# Shaping a nanobody against a cold shock domain

The target is a cold shock domain-containing protein from a Chloroflexota bacterium.

Target sequence: MAQGTISKLTDRGFGFIKQEDGTELFFHRSQVDGDAFDSLTQGQSVTYEKGMGQRSGKEEAQKVSPS

Starting nanobody: QVQLVESGGGLVQAGDSLRLSCAASGRTSSNYDNAWFRQAPGKEREFVAAIDFYDGSTYYADSVRGRFTISKDNAKNTVNLRMNSLKSEDTAIYYCAAGRGGSLSSLRRPGYYDYWGQGTQVTVSS

Structure prediction before any mutation:
């Protein structure tokens, strides 16, 4: 489990998490626990796991949850 | 950091085709929306085309729809603009741009994009 903050949320069904090293990691709304994407806010602290996105083939955030 | 370098511009005749390429490099080049803008002398920079990084959807200015095609080659980190049936009105400096985290309506706005190339001149003579 990693910790980060929501840096960007879009009306396109995805967002970005600012990681502890200062980089941003993409996440799709389907990776937010409990269908809770719409309840997230910019600047909110979250926990997440790094994983390979099946669609993108790139590292993405998974199991995103408020911390 | 993302760096963008356009190529493929030149002088062509009306009715010709031309293919612009934008080479992207840097730490993270794959999670960006990409766009082409153009600027003719004395005019503001105008939207030409964009490609959504997540689902690959494409968007075009009305003036180029049906003539221009934007595409992205993620393996080569390039964004391409194929321009068919060129007109004198297409004469401009063409700029490649990259941005992320915006709305769909942001894709058409130059202020959305954080990274820009230096531009490549396209001149269409009659």
């Amino acid at each position: 489990m990693a910790q980060g903050t929501i840096s960007k949320l879009t009306d396109r069904g995805f967002g970005f998490i600012k990681q502890e090293d200062g980089t941003e990691l993409f996440f799709h709304r389907s990776q937010v626990d409990g269908d809770a994407f719409d309840s997230l806010t910019q600047g909110q602290s979250v926990t997440y796991e790094k994983g390979m996105g099946q669609r993108s083939g790139k590292e993405e955030a998974q199991k995103v949850s408020p911390s | 950091q993302v760096q963008l370098v356009e190529s493929g511009g030149g002088l062509v005749q009306a009715g010709d085709s031309l293919r612009l390429s934008c080479a992207a490099s840097g730490r993270t080049s794959s999670n960006y929306d990409n766009a082409w803008f153009r600027q003719a002398p004395g005019k503001e920079r105008e939207f030409v085309a964009a490609i959504d990084f997540y689902d690959g959807s494409t968007y075009y200015a009305d003036s180029v729809r049906g003539r221009f095609t934007i595409s992205k080659d993620n393996a080569k980190n390039t964004v391409n603009l194929r321009m068919n049936s060129l007109k004198s009105e297409d004469t401009a400096i063409y700029y490649c741009a990259a941005g992320r985290g915006g709305s769909l309506s942001s894709l058409r706005r130059p202020g959305y994009y954080d990274y820009w190339g230096q531009g490549t001149q396209v001149t269409v003579s009659s």

Numbering is sequential along each chain, with no antibody scheme. Every structure and outcome here is computed, and none is measured in an assay.

The target's strands present an aromatic patch of F14, F16, F26 and H28, along with the charged K8, E24, K58 and E59. A target loop carries D11 and R12. The starting binder covers the patch with N31, F53 and Y54. Its D33 and D52 form salt bridges to target R12, and its R100 forms one to target E24.

## Step 1: S103N

Q: What does S103N, a longer polar side chain in CDR3, do?

A: Predicted affinity rises sharply, and N103 joins the running best. Serine only grazes target D11 and R12, whereas asparagine rests against D11 and hydrogen-bonds to its backbone. The amide probably supplies reach that the hydroxyl lacks.

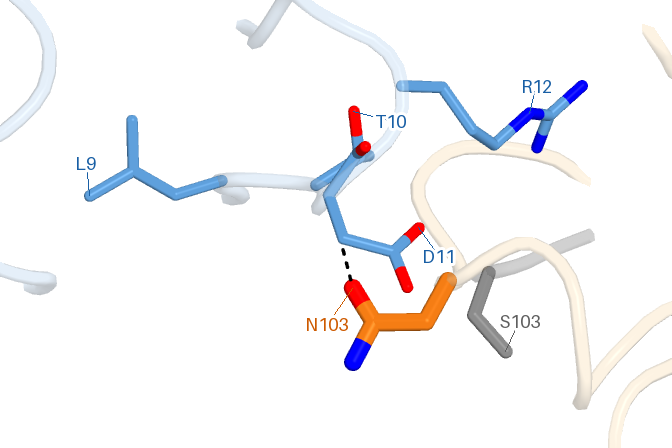
S103N beside target D11 and R12, with the old side chain gray, the new one orange and target residues blue. These views use one predicted model apiece and draw its polar contacts as dashes; the text goes by what most predictions agree on, which may be fewer bonds.

## Step 2: R100F

Q: How does R100F, trading charge for a ring in CDR3, fare?

A: The modelled interaction gets weaker, so R100 stays. Arginine lies against target F16 and pairs with E24, though it sits near the positive K8. Phenylalanine contacts all three but cannot form the salt bridge, which seems to be worth more than the added packing.

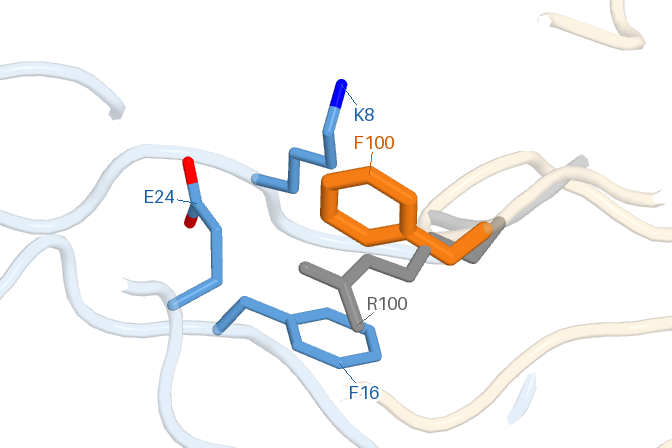
R100F with target K8, F16 and E24.

## Step 3: N31Y

Q: What follows when N31Y puts an aromatic side chain in CDR1?

A: Predicted affinity holds about level, and the running best is unchanged. Tyrosine keeps asparagine's contact with target F16, adds F26 and E60, and hydrogen-bonds to the E59 backbone. More contacts need not make a better design.

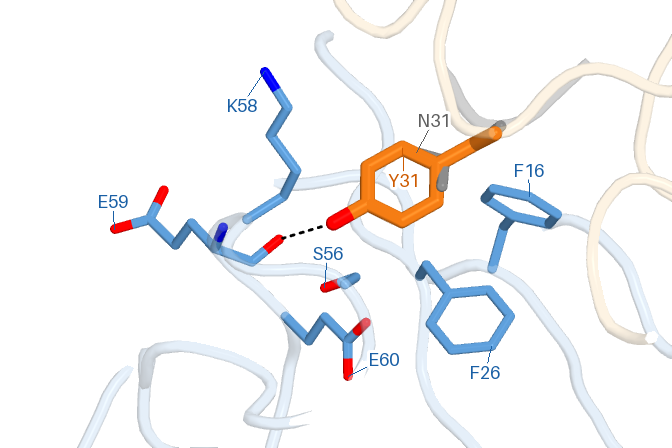
N31Y among target F16, F26, E59 and E60.

## Step 4: F53L

Q: And if F53L removes a ring from CDR2?

A: The modelled interaction is about as strong as before, and the mutation is set aside. Both side chains sit against target F14 and F26, suggesting that an aliphatic group can do this job. Elsewhere, binder S30 gains a hydrogen bond to target K58, and binder L107 meets target R12.

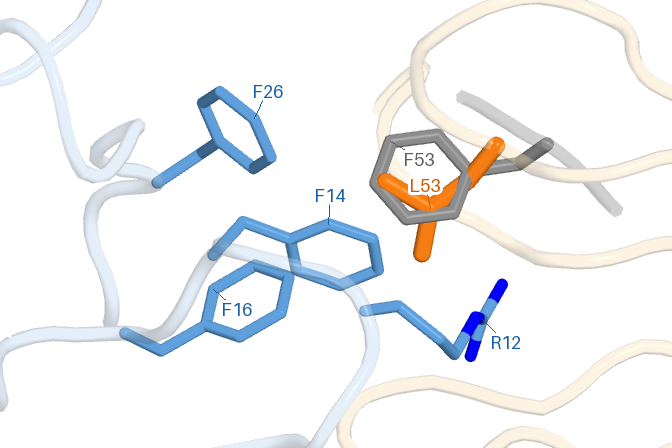
F53L with target F14, F16 and F26.

## Step 5: R100K, G102K, L107I

Q: What do R100K, G102K and L107I do together in CDR3?

A: Predicted affinity falls steeply, and none is kept. Beforehand, binder R100 pairs with target E24, while target R12 takes a backbone hydrogen bond from binder G102 and a light touch from binder L107. The variant cannot be placed reliably, so its contacts offer no explanation.

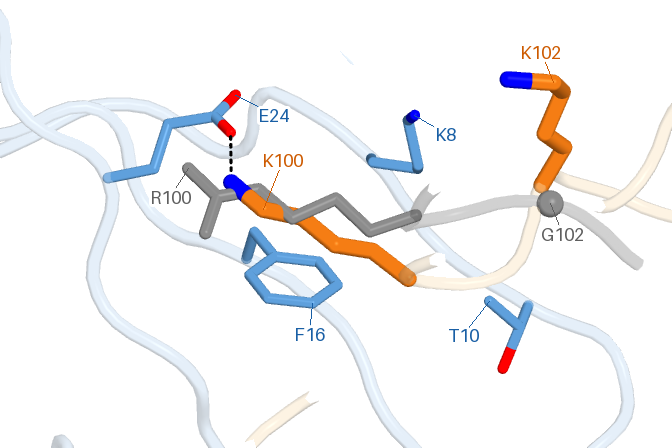
R100K and G102K near target K8, T10, F16 and E24.

## Step 6: S30H, N31Y, F53L

Q: What if S30H in CDR1 accompanies N31Y and F53L?

A: The modelled interaction gets stronger, and all three enter the running best. The binder shifts: position 30 gives up target K58 and only skims E24, L25 and E59. Position 31 leaves target F16, and position 53 moves from target F14 and F26 to K58.

Binder T28 gains a backbone hydrogen bond to target K58, and binder Y32 settles against target F26 and K58. Meanwhile, binder Y54 and R100 lose some contacts with the patch. The gain may come from this rearrangement, and no single mutation can claim it.

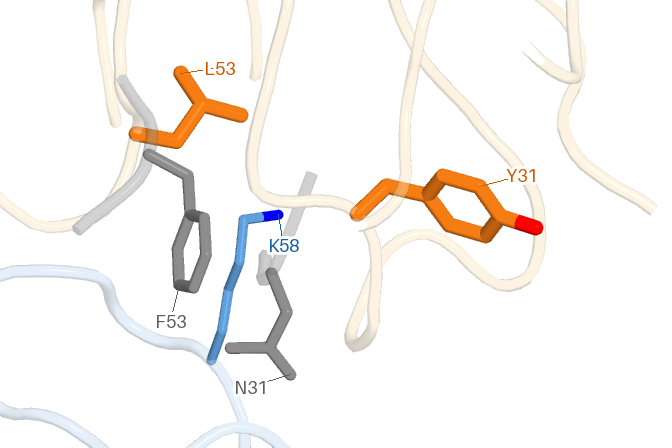
F53L and N31Y near target K58, with the old binder laid onto the new pose.

## Step 7: Y59S

Q: What comes of shortening a CDR2 side chain with Y59S?

A: Predicted affinity hardly moves, and Y59 remains. Tyrosine only brushes target R12 and serine makes no lasting contact, so the position looks peripheral. Binder Y32 loses its hydrogen bond to the target E59 backbone at no evident cost.

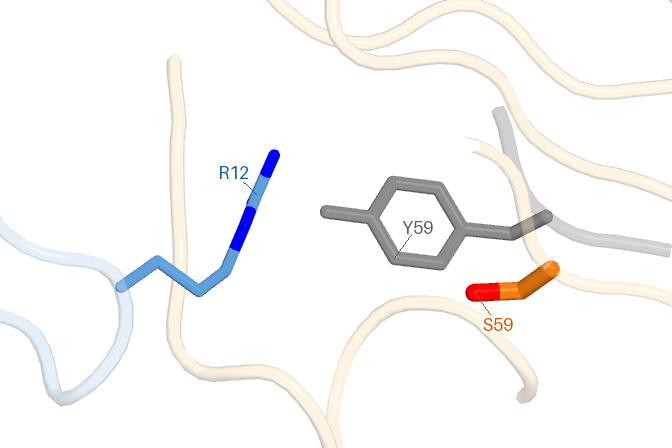
Y59S with target R12.

## Step 8: L104D

Q: How does the design respond to L104D, an acid in CDR3?

A: The modelled interaction gets much weaker, so L104 stays. Leucine lies against target D11 and R12, and its backbone hydrogen-bonds to D11. The variant has no dependable pose, but lost nonpolar packing and repulsion from target D11 are plausible causes.

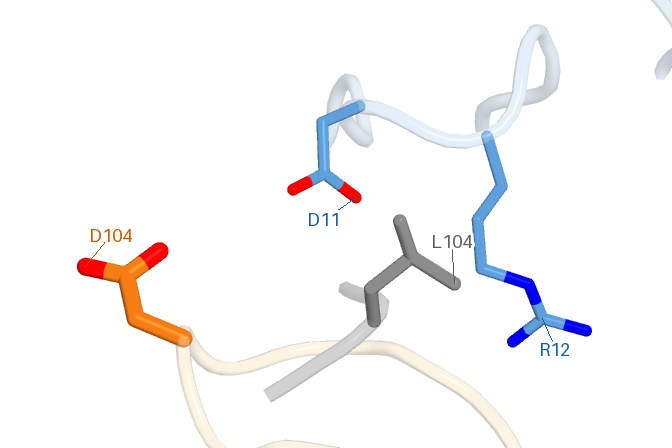
L104D laid onto the earlier design's pose, beside target D11 and R12.

## Step 9: Y32F, R100N, G102A

Q: What happens with Y32F in CDR1 plus R100N and G102A in CDR3?

A: Predicted affinity falls a long way, and the set is dropped. In the running best, binder Y32 contacts target F26, K58 and E59, binder R100 pairs with target E24, and binder G102 bonds to target R12. With the variant's placement uncertain, the loss cannot be traced to any one of these.

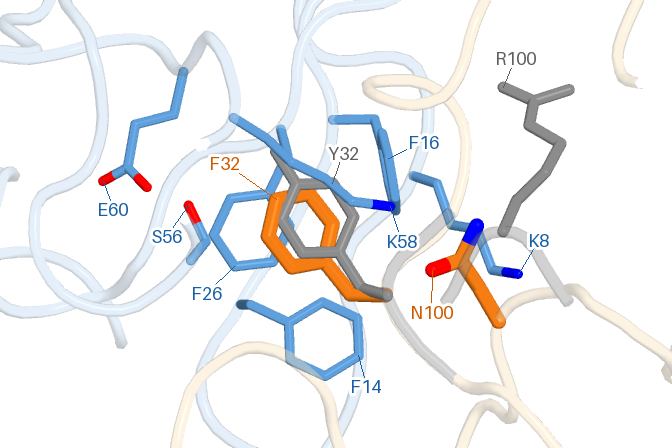
Y32F and R100N amid target K8, F16, F26 and K58.

## Step 10: H30I, L53Y, G102L

Q: What about one mutation in each CDR: H30I, L53Y and G102L?

A: A far weaker modelled interaction leaves the running best as it is. Position 30 stays marginal, position 53 moves from target K58 to F26, and binder Y31 takes over the contacts of Y32. Binder L102 even preserves the backbone bond to target R12, so the contacts do not explain so large a fall.

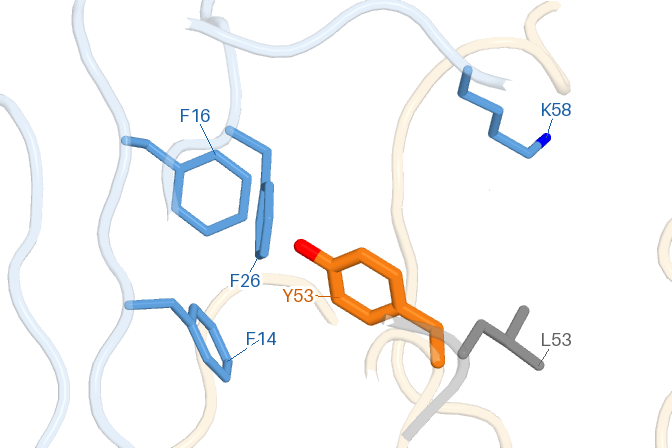
L53Y with target F14, F16, F26 and K58.

## Step 11: R100T, G102Y, L104W

Q: Where do R100T, G102Y and L104W, all in CDR3, take the design?

A: Predicted affinity falls heavily, and none carries forward. The original residues engage target E24, R12 and D11, while the variant yields no trustworthy arrangement. Two large rings may crowd the target loop, and threonine cannot form a salt bridge, but these effects cannot be separated.

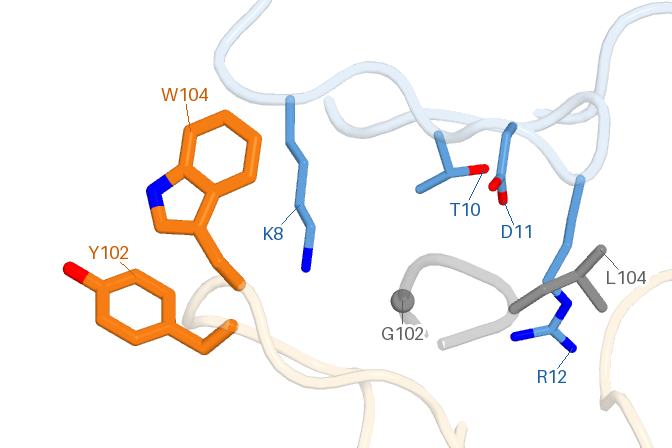
G102Y and L104W laid onto the earlier design's pose, near target K8, T10, D11 and R12.

## Step 12: G56E

Q: What does G56E, adding an acid to CDR2, change?

A: Predicted affinity rises, and E56 enters the running best. Neither glycine nor glutamate holds a lasting target contact, so the effect appears indirect. The pose moves: binder S29 now touches and hydrogen-bonds to target E59, and binder Y31 reaches target F26. Binder Y32 lets go of target F26, K58 and E59.

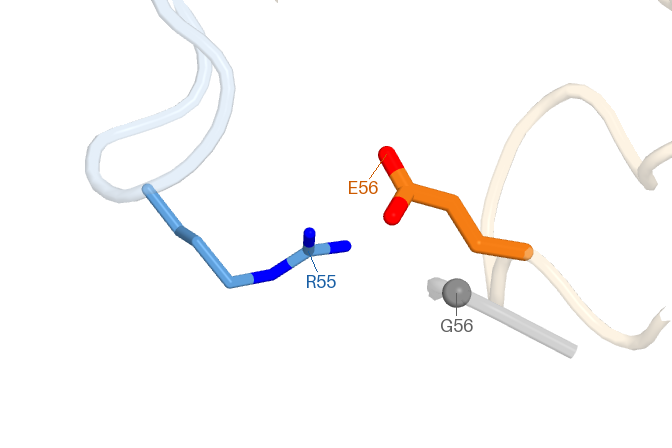
G56E with target R55.

## Step 13: Y112K

Q: How does Y112K, late in CDR3, compare?

A: The modelled interaction is essentially unchanged, and Y112 stays. Tyrosine's faint contact with target R12 disappears with lysine. Binder G101 gains a backbone hydrogen bond to target K8, perhaps offsetting the contacts binder R100 loses with target F16 and the E24 backbone.

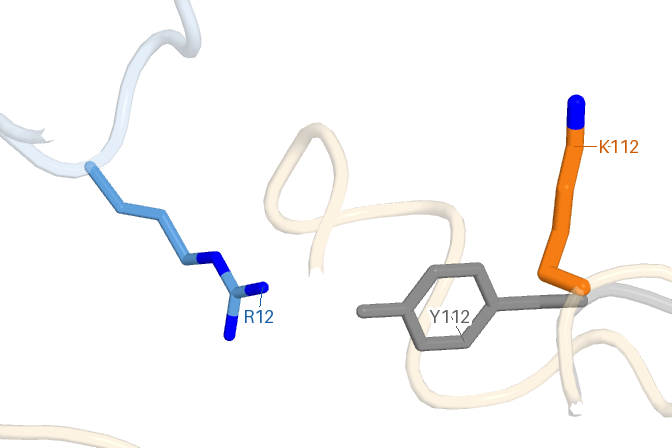
Y112K with target R12.

## Step 14: R27N, Y54Q, N103D

Q: What results from R27N, Y54Q and N103D, spread over the three CDRs?

A: Predicted affinity falls sharply, and all are discarded. Position 27 has no stable contact either way. Binder Y54 rests on target F26 and H28, whereas glutamine merely grazes target R55. Binder D103 replaces a hydrogen bond to the target D11 backbone with a negative charge near that acid. The pose also shifts, parting binder S29 from target E59. Lost packing and repulsion could both contribute.

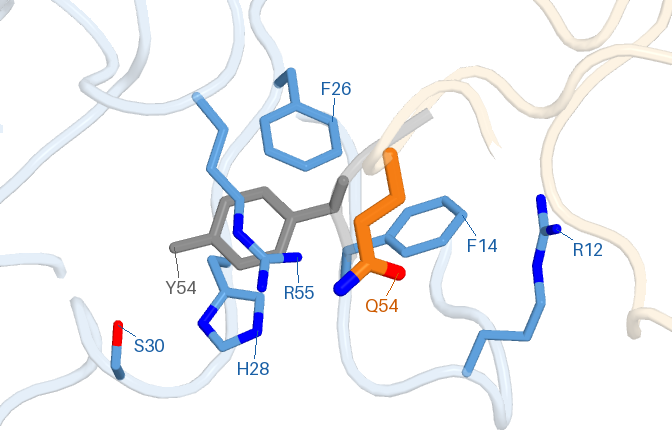
Y54Q among target F14, F26, H28 and R55.

## Step 15: L104P

Q: What does L104P, a proline in CDR3, do?

A: The modelled interaction gets far weaker, and leucine is retained. Binder L104 leans on target R12 and makes a backbone hydrogen bond to target D11. No reliable pose emerges for proline, which lacks a backbone NH and restricts loop shape, so it may disturb both contacts.

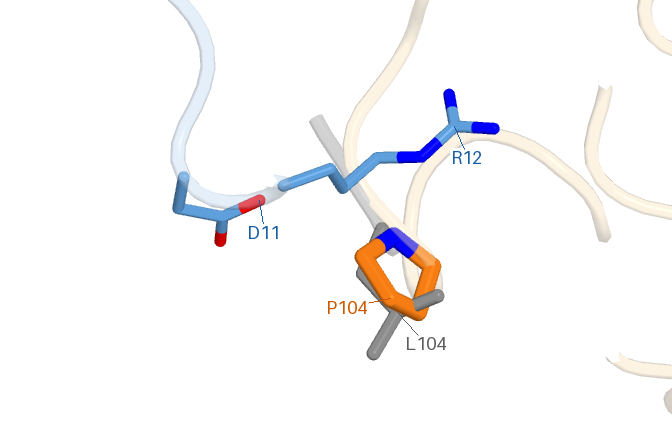
L104P laid onto the earlier design's pose, beside target D11 and R12.

## Step 16: G102W

Q: How does G102W in CDR3 fare on its own?

A: Predicted affinity falls greatly, so G102 stays. Tryptophan contacts target L9, T10 and D11 and hydrogen-bonds to D11, but glycine's bond to target R12 is gone. The binder shifts, gaining contacts on the aromatic patch while its T28 and S29 lose hydrogen bonds to target K58 and E59. The bulk probably forces a poorer overall fit.

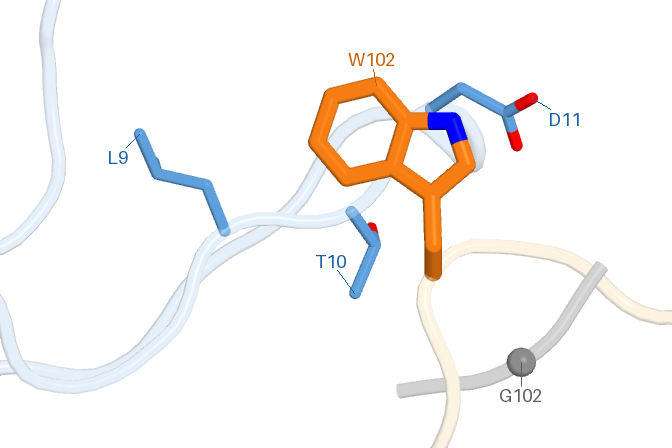
G102W with target L9, T10 and D11, the old binder laid onto the new pose.

## Step 17: R27K

Q: What about R27K, exchanging positive side chains in CDR1?

A: Predicted affinity stays about the same, and R27 remains. Neither residue engages the target steadily, which fits the outcome.

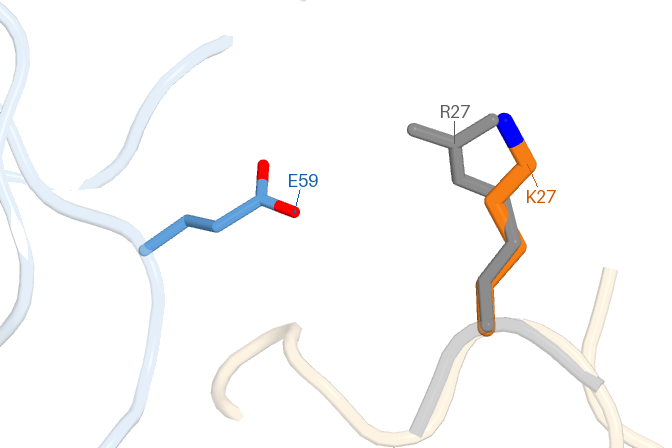
R27K with target E59.

## What this target wants

The overall best design comes from step 12. It carries S30H, N31Y, F53L, G56E and S103N, with a confidently modelled interface and predicted affinity far above that of the start.

Final sequence: QVQLVESGGGLVQAGDSLRLSCAASGRTSHYYDNAWFRQAPGKEREFVAAIDLYDESTYYADSVRGRFTISKDNAKNTVNLRMNSLKSEDTAIYYCAAGRGGNLSSLRRPGYYDYWGQGTQVTVSS

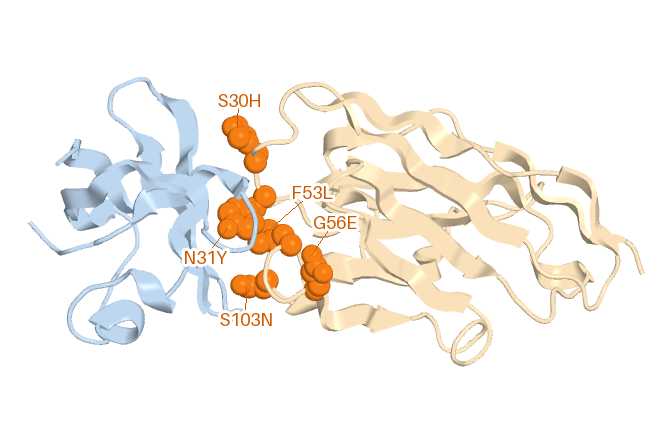
The final complex, target pale blue and binder pale orange, with side chains that differ from the start as orange spheres.

The predictions favor a close grip on the target's D11 and R12 loop. Binder acids D33 and D52 pair with the arginine, and the nonpolar L104 and L107 lie against it. Glycine is preferred at binder position 102, and a neutral amide at 103 reaches the target D11 backbone.

Over the aromatic patch, the favored design places Y31, Y54 and a hydrophobic residue at 53, where leucine and phenylalanine perform alike. Arginine is favored at binder position 100, beside target F16 and E24, while binder T28 and S29 hydrogen-bond to target K58 and E59. Binder E56 appears to help indirectly.

The predictions argue against aspartate or proline at binder position 104, phenylalanine at 100 and bulk at 102. Every variant replacing G102 fares far worse, although only tryptophan is tested alone. An acid at 103 and loss of the ring at 54 are also suspect, on the evidence of one combined step.